Side-chain swaps in a minibinder against a MoaD/ThiS family protein

The target, a MoaD/ThiS family protein from a Chloroflexota bacterium, or possibly one domain of it: MQAMEATTAPTKVIYGVNELDLDLAGKSIRGIWKVLEQVLNIPRDAAVSVNGDRVQDDYVVRPGDEIEFQKQAGVKGRSA

The starting binder, 84 residues long: QLYAEPEFKKDKNGNYRPVMRMSKELPDFLLNAKDVSRERAIRLLAEIRDRFIREARRRLSGKDRESAIRFARNIYENWKRMLQ

Predicted complex (target, then binder):
């Protein structure tokens, strides 16, 4: 059996300058949201996009996806 | 099999940003560790943190170094909290 690793890139999660390269393929955004939020200190109202497109939280991550969280403009001081 | 490598990627302005590259099996191990191997996971996270900090001190300076160290510490503390 021969693995096709060269065509399967790990997914990555980006928040600001920080990046985790880790294999999340097959998991939904909803299923991993709390872990990523806590690990990376992502604000609860952050926007999430995959490969530049906004997604619903039932989106299932695919190999090579770039998942980016973005802080909403104007949010200061953790009002909530 | 259970490891993470530090990486520092140069952006278009010449600054280095921290990247933690996890081995293929590490994410599922950590996600399931609370029920199966909490103590081992916490030790592994500490080793990953220490290696990341050591490489950041060796390879970076100034704000890039400080940012990378904070990143490694935050991942350790936050993941450890979730395991407890």
């Amino acid at each position: 059996m021969q693995a096709m690793e060269a065509t399967t890139a790990p997914t990555k999660v980006i928040y600001g300058v920080n990046e985790l390269d880790l294999d999340l393929a097959g998991k939904s955004i909803r299923g991993i949201w709390k872990v990523l939020e806590q690990v990376l200190n992502i604000p609860r109202d952050a926007a999430v996009s995959v490969n530049g497109d906004r997604v619903q939280d039932d989106y299932v991550v695919r190999p090579g996806d770039e998942i980016e969280f973005q802080k909403q403009a104007g949010v200061k001081g953790r009002s909530a | 099999q259970l490891y993470a490598e530090p990486e520092f990627k140069k952006d278009k302005n010449g600054n280095y940003r921290p990247v933690m590259r996890m081995s293929k099996e590490l994410p599922d191990f950590l996600l399931n560790a609370k029920d199966v191997s909490r103590e081992r996971a916490i030790r592994l996270l500490a080793e990953i943190r220490d290696r990341f900090i050591r490489e950041a001190r060796r390879r970076l300076s100034g704000k890039d170094r400080e940012s990378a160290i904070r990143f490694a510490r935050n991942i350790y503390e936050n993941w450890k909290r979730m395991l407890q």

The site combined a target strand running from N18 to D21, the neighbouring loops, and a helix bearing V35, L36, Q38 and V39. The binder's second strand paired with the target strand through backbone hydrogen bonds, while its first and third helices lay against the mostly nonpolar surface alongside. All structures and binding outcomes here came from computational prediction, not measurement.

Swaps always refer to the binder. Each mutant was made from, and compared with, the best design up to that point, called the reference.

F71H/I75L was predicted to bind far more weakly than the starting design. In the binder's third helix, F71 had rested on target N18 and L20, and I75 on target V39. The mutant could not be placed reliably. A polar histidine may have suited this surface poorly, but the two swaps could not be judged separately.

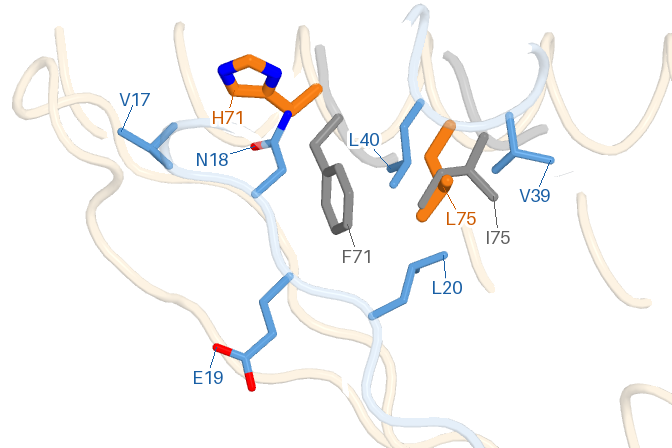
F71H/I75L laid onto the reference pose near target N18, L20 and V39, with old side chains in gray, new ones in orange and target residues in blue. The close-ups each come from a single predicted structure, whose polar contacts are dashed; only those that persist from model to model count as bonds in the text.

With P27W/M82R, computed binding went up. In the first helix, proline had touched only target L22, whereas tryptophan also reached V35 and L36, plausibly covering more nonpolar surface. Arginine at 82 stayed against target V35 and replaced packing on Q38 with a hydrogen bond. The pair came out ahead despite lost salt bridges to target D23 and K27, and became the reference.

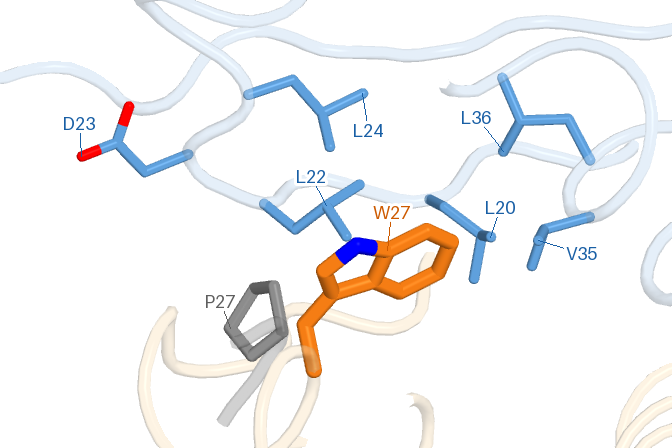
P27W beside target L22, V35 and L36.

L31K/F71L ranked far worse. Binder L31 had lain against target V35, and F71 against target N18. Placing a charge beside valine and shrinking the aromatic side chain were both possible causes, though no trustworthy pose emerged to distinguish them.

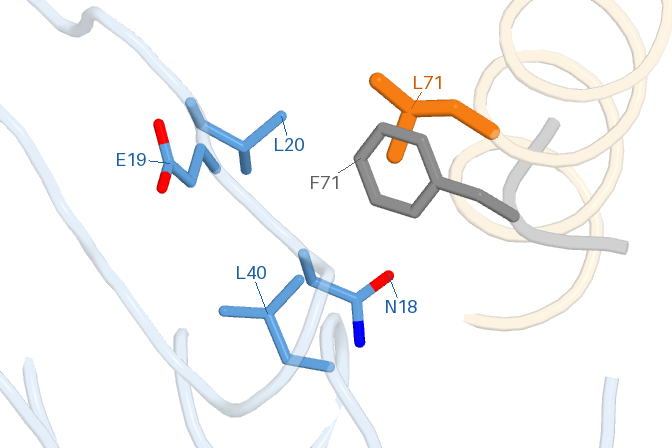
F71L near target N18, L20 and L40.

P18N was predicted to bind more tightly. This residue of the binder's pairing strand kept its backbone hydrogen bond to target E19, added another to target V17, and also hydrogen-bonded to target N18. Proline lacks a backbone NH, so replacing it probably let the strand pairing extend. The swap was carried forward.

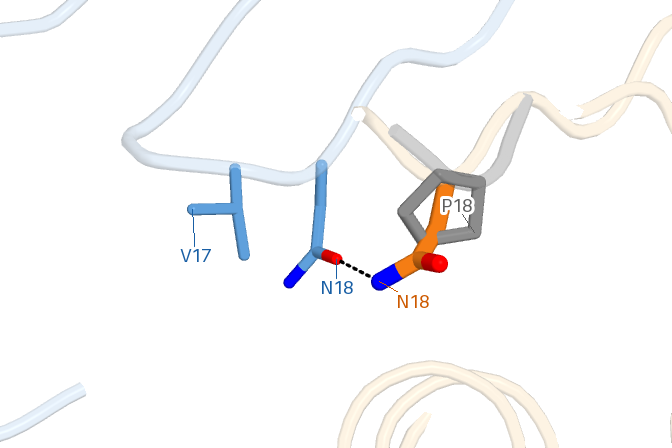
P18N beside target V17 and N18.

Computed binding fell steeply for Y16R/M20I/M22R/R81N. Binder Y16 and R81 had only grazed the target, but M20 and M22 had made backbone bonds along target E19 to D21 and packed against L20 and L22. The binder's position became uncertain. Disruption of this central stretch was a reasonable but unproven explanation.

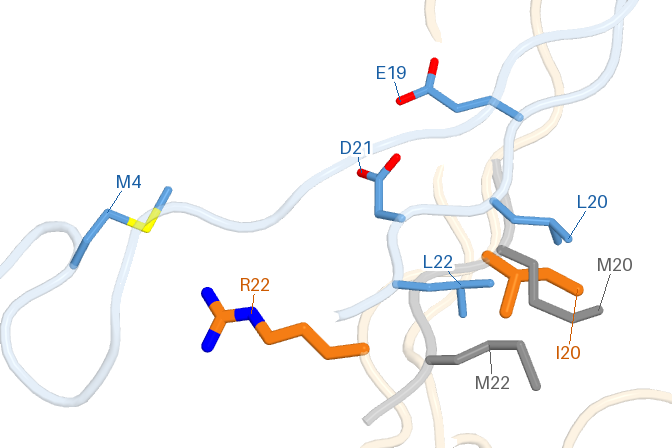
M20I and M22R along target E19, L20, D21 and L22.

R17Y/N18L was predicted to bind much worse. Tyrosine hydrogen-bonded to target E19 but lacked the arginine's salt bridge to it and its packing on target I14. Leucine at 18 lost the asparagine's bonds to target V17, N18 and E19, which suggested that this end of the strand had loosened. Leucine also has a backbone NH, so the absence of proline was evidently not enough in this mutant.

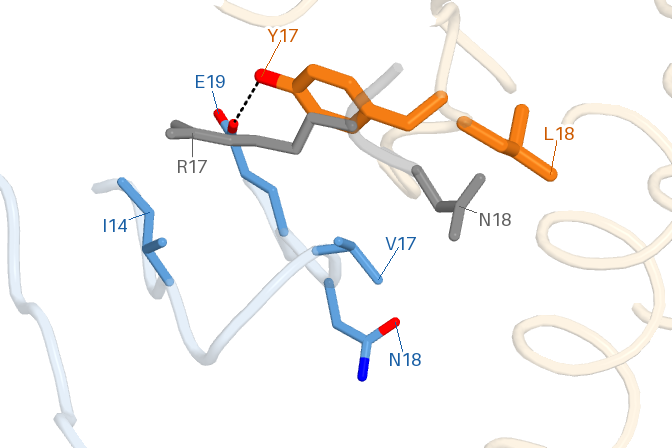
R17Y and N18L near target I14, V17, N18 and E19.

For R17K/V19T/R21K/L31K, computed binding went down. The lysines at 17 and 21 still touched target E19 and D21, but without the arginines' salt bridges. Lysine at 31 stayed on target V35 while bringing a positive charge near target K27. New hydrogen bonds, from binder K17 to the target G16 backbone and binder T19 to target E19, apparently did not make up the difference.

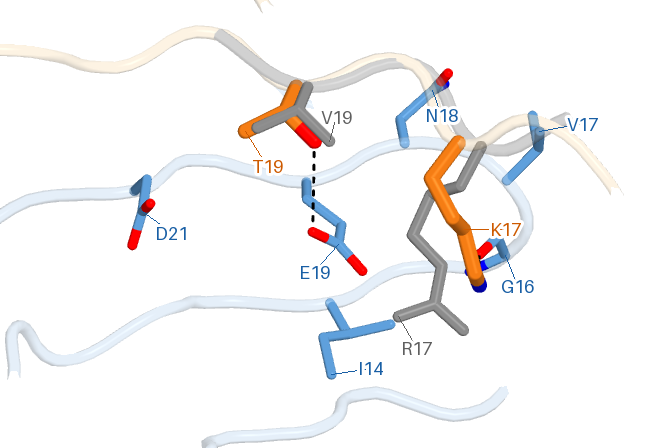
R17K and V19T near target G16, V17, E19 and D21.

R21Y ranked about the same as the reference and was not kept. Tyrosine lay against target D21 as arginine had, but could not form the salt bridge, which suggested that this charge pair was dispensable.

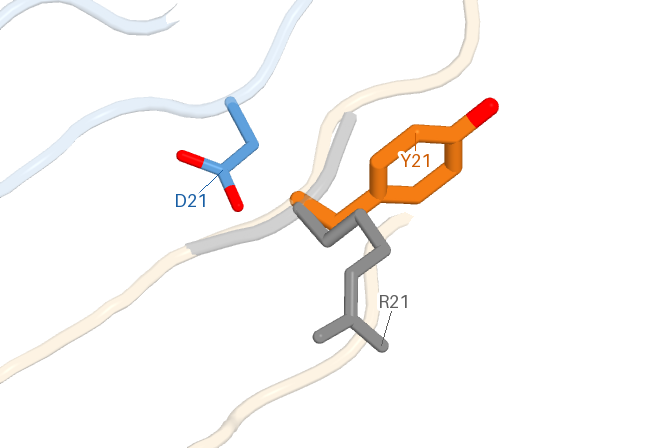
R21Y beside target D21.

V19I left computed binding essentially unchanged and was set aside. Both side chains favour strands, and both rested on target E19, so the extra carbon seemed to add little. Elsewhere, binder K9 lost a salt bridge to target E19 but also a close approach to the like-charged target K12.

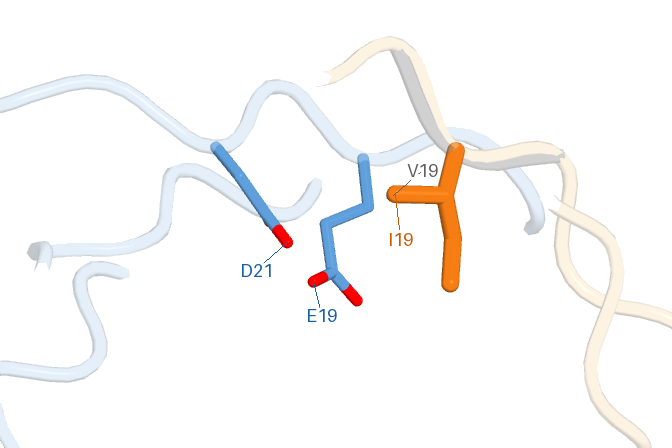
V19I next to target E19 and D21.

N78R also ranked level with the reference, which stayed in place. At the end of the target helix, asparagine had hydrogen-bonded to N41 and to the backbone of Q38 and V39. Arginine kept only the V39 bond but packed against all these residues, perhaps trading polar bonds for broader contact.

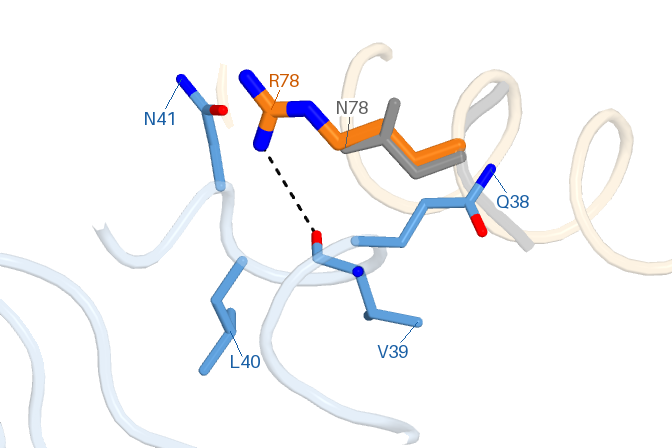
N78R beside target Q38, V39 and N41.

R17V/M22N/N78Q/R82Y was predicted to bind far more weakly, and no dependable pose was found. The swaps removed the arginine that paired with target E19 and the methionine against target L22, while altering residues facing the target helix from V35 to N41. With so much of the interface changed, no single cause could be assigned.

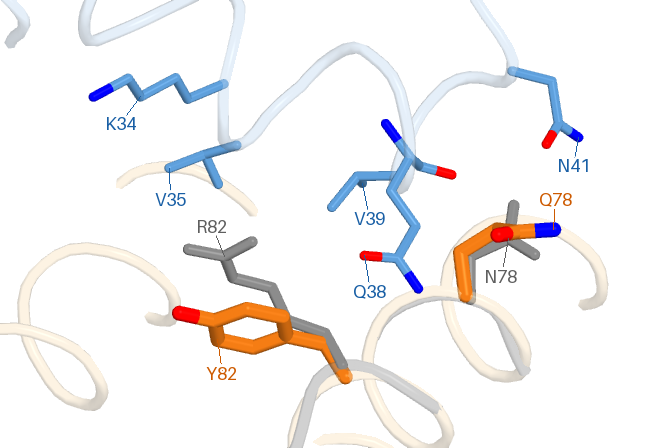
N78Q and R82Y laid onto the reference pose near target V35, Q38, V39 and N41.

R21Q/M22K/S67K/F71Y ranked far worse and likewise gave no reliable placement. Binder S67 had only skimmed target V17, and losing the salt bridge from 21 to target D21 had been tolerated before. Suspicion therefore fell more on the lysine replacing methionine beside target L22, or on the hydroxyl added to the ring that had met target N18.

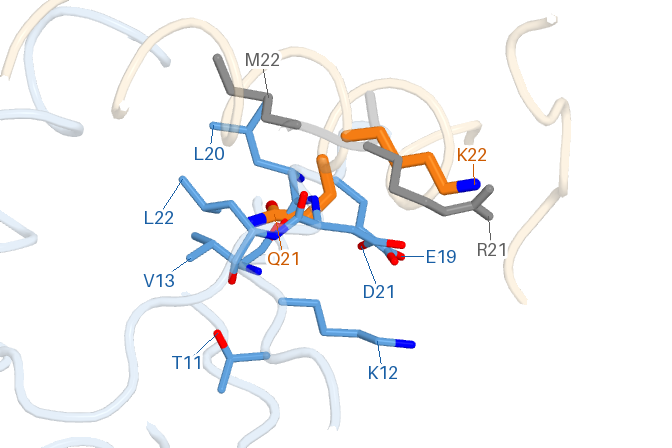
M22K and R21Q laid onto the reference pose near target L20, D21 and L22.

V19I/S37E/D64S/I75F was predicted to bind better and became the reference. Isoleucine at 19 now reached target D21 as well as E19. Phenylalanine at 75 packed on target L20 and V39, which the earlier isoleucine had only brushed. Positions 37 and 64 made no lasting target contact before or after. Fuller packing may have helped, but V19I alone had been neutral, and none of the other swaps had been isolated.

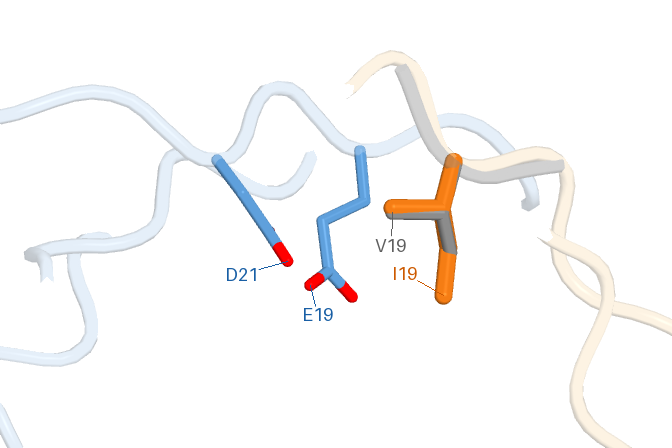
V19I beside target E19 and D21.

Y16L made no appreciable difference to computed binding and was not adopted. Tyrosine and leucine both made only glancing contact with target V17, consistent with a position at the margin of the interface.

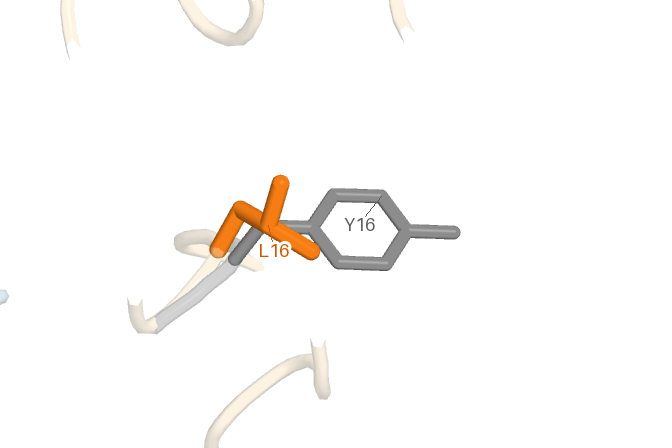
Y16L, with no target residue near enough to be drawn.

F75N was predicted to bind about as well as the reference, which retained its phenylalanine. Asparagine gave up the packing on target L20 and scarcely reached V39, and binder M20 also lost contact with target L20. The contacts did not explain this tolerance, and the result argued against crediting the ring alone for the earlier gain.

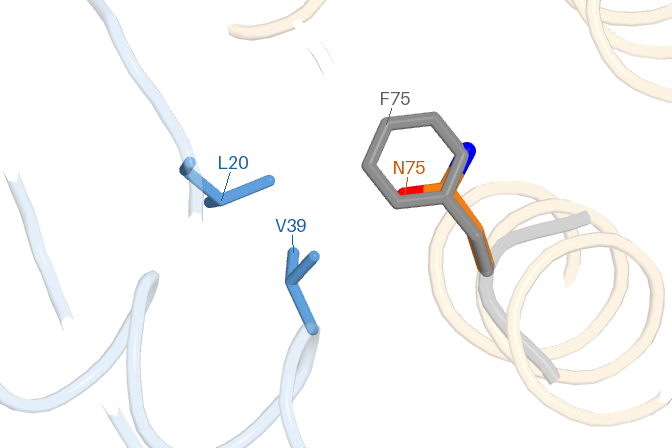
F75N near target L20 and V39.

Computed binding dropped sharply with R21H/W27M/F71H/F75I. Methionine at 27 kept target L22 but no longer reached V35 or L36. Histidine at 71 gained a hydrogen bond to target N18 and lost L40, isoleucine at 75 hardly touched target V39, and histidine at 21 replaced the salt bridge to target D21 with a hydrogen bond. Since single swaps at 21 and 75 had been tolerated, the lost packing at 27 and 71 seemed the likelier cause.

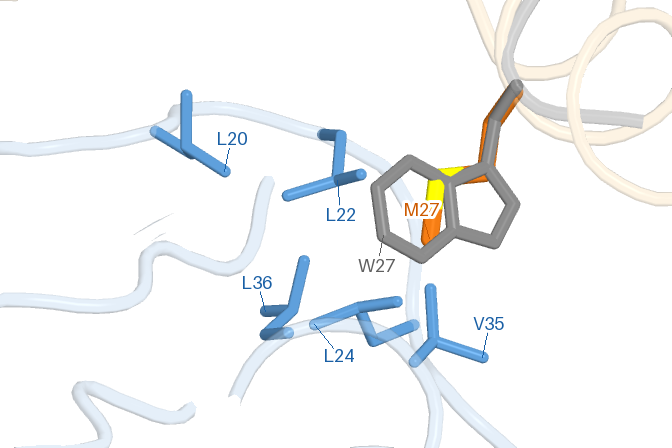
W27M near target L22, V35 and L36.

M20N ranked alongside the reference and was not carried forward. Asparagine preserved the backbone bonds to target E19 and D21 but lost the packing on L20, which binder W27 now contacted. The backbone seemed to matter more here than the side chain, perhaps because tryptophan could compensate.

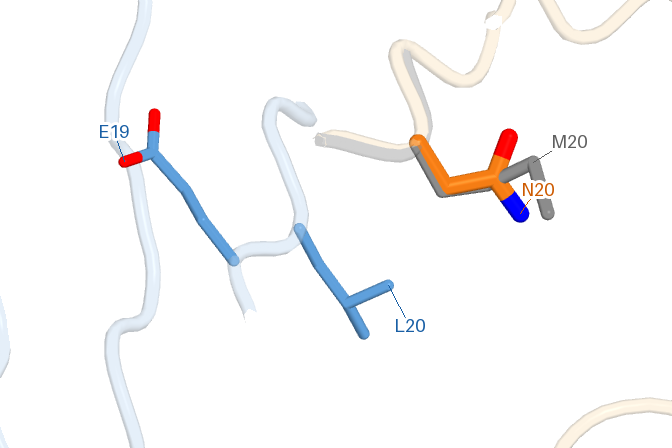
M20N beside target E19 and L20.

Y16D/R17K/I19K/W27L was predicted to bind much more weakly. Aspartate at 16 remained peripheral, while lysine at 17 shifted toward target G16 and V17, abandoning I14 and the salt bridge to E19. Lysine at 19 gained a salt bridge to target D21 but sat near the positive target K12. Leucine at 27 touched L22 without reaching the target helix. The losses at 17 and 27 echoed earlier mutants and probably contributed.

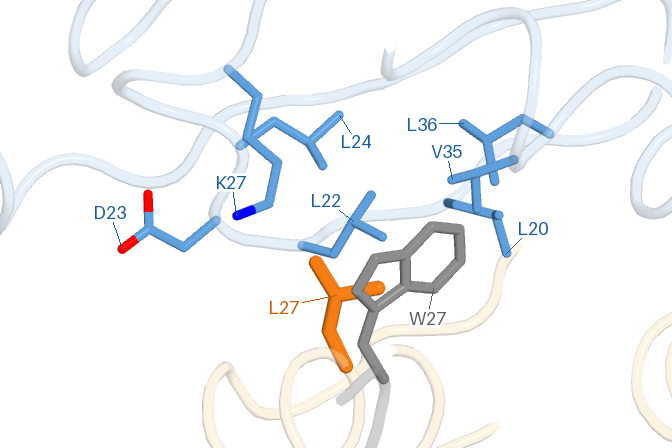
W27L near target L22, V35 and L36.

The best design overall carried P18N/V19I/P27W/S37E/D64S/I75F/M82R. It was predicted to bind far better than the start, and its interface was modelled with confidence.

Its sequence: QLYAEPEFKKDKNGNYRNIMRMSKELWDFLLNAKDVERERAIRLLAEIRDRFIREARRRLSGKSRESAIRFARNFYENWKRRLQ

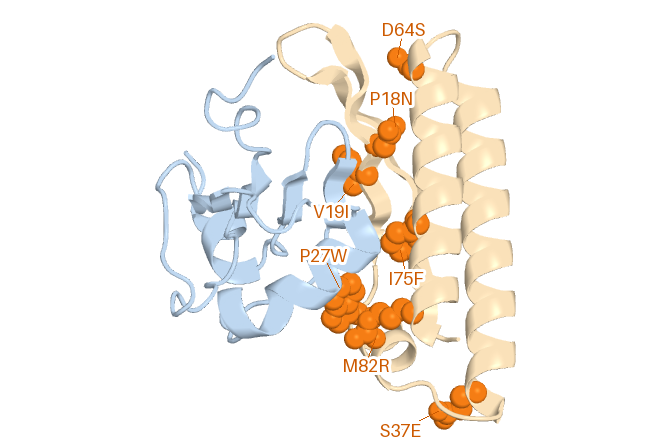
The final complex, with the target in pale blue, the binder in pale orange and side chains that differ from the start as orange spheres.

Taken together, the predictions favoured a binder strand paired with target V17 to D21 through the backbone of positions 18, 20 and 22. Asparagine at 18 was the only swap that improved predicted binding by itself. Arginine at 17, reaching target I14 and E19, also appeared valuable: every mutant that replaced it ranked worse, though each carried other swaps.

Beside the strand, the predictions favoured large nonpolar side chains: tryptophan at 27 spanning target L22, V35 and L36, leucine at 31 on target V35, and phenylalanine at 71 against target N18 and L40. Methionine at 22 also seemed worth keeping. Support for all of these came from combined swaps. Binder W79 lay on target V39 and was never varied, while polar residues at 78 and 82 met the target helix around Q38. Positions 16, 19, 20, 21, 75 and 78 each tolerated the single swap tried there.

The predictions argued against shrinking the aromatic residues at 27 and 71, putting charged or polar side chains at 22 or 31, and giving up the polar contacts at 17 and 18. Added hydrogen bonds or salt bridges did not rescue mutants that lost these features.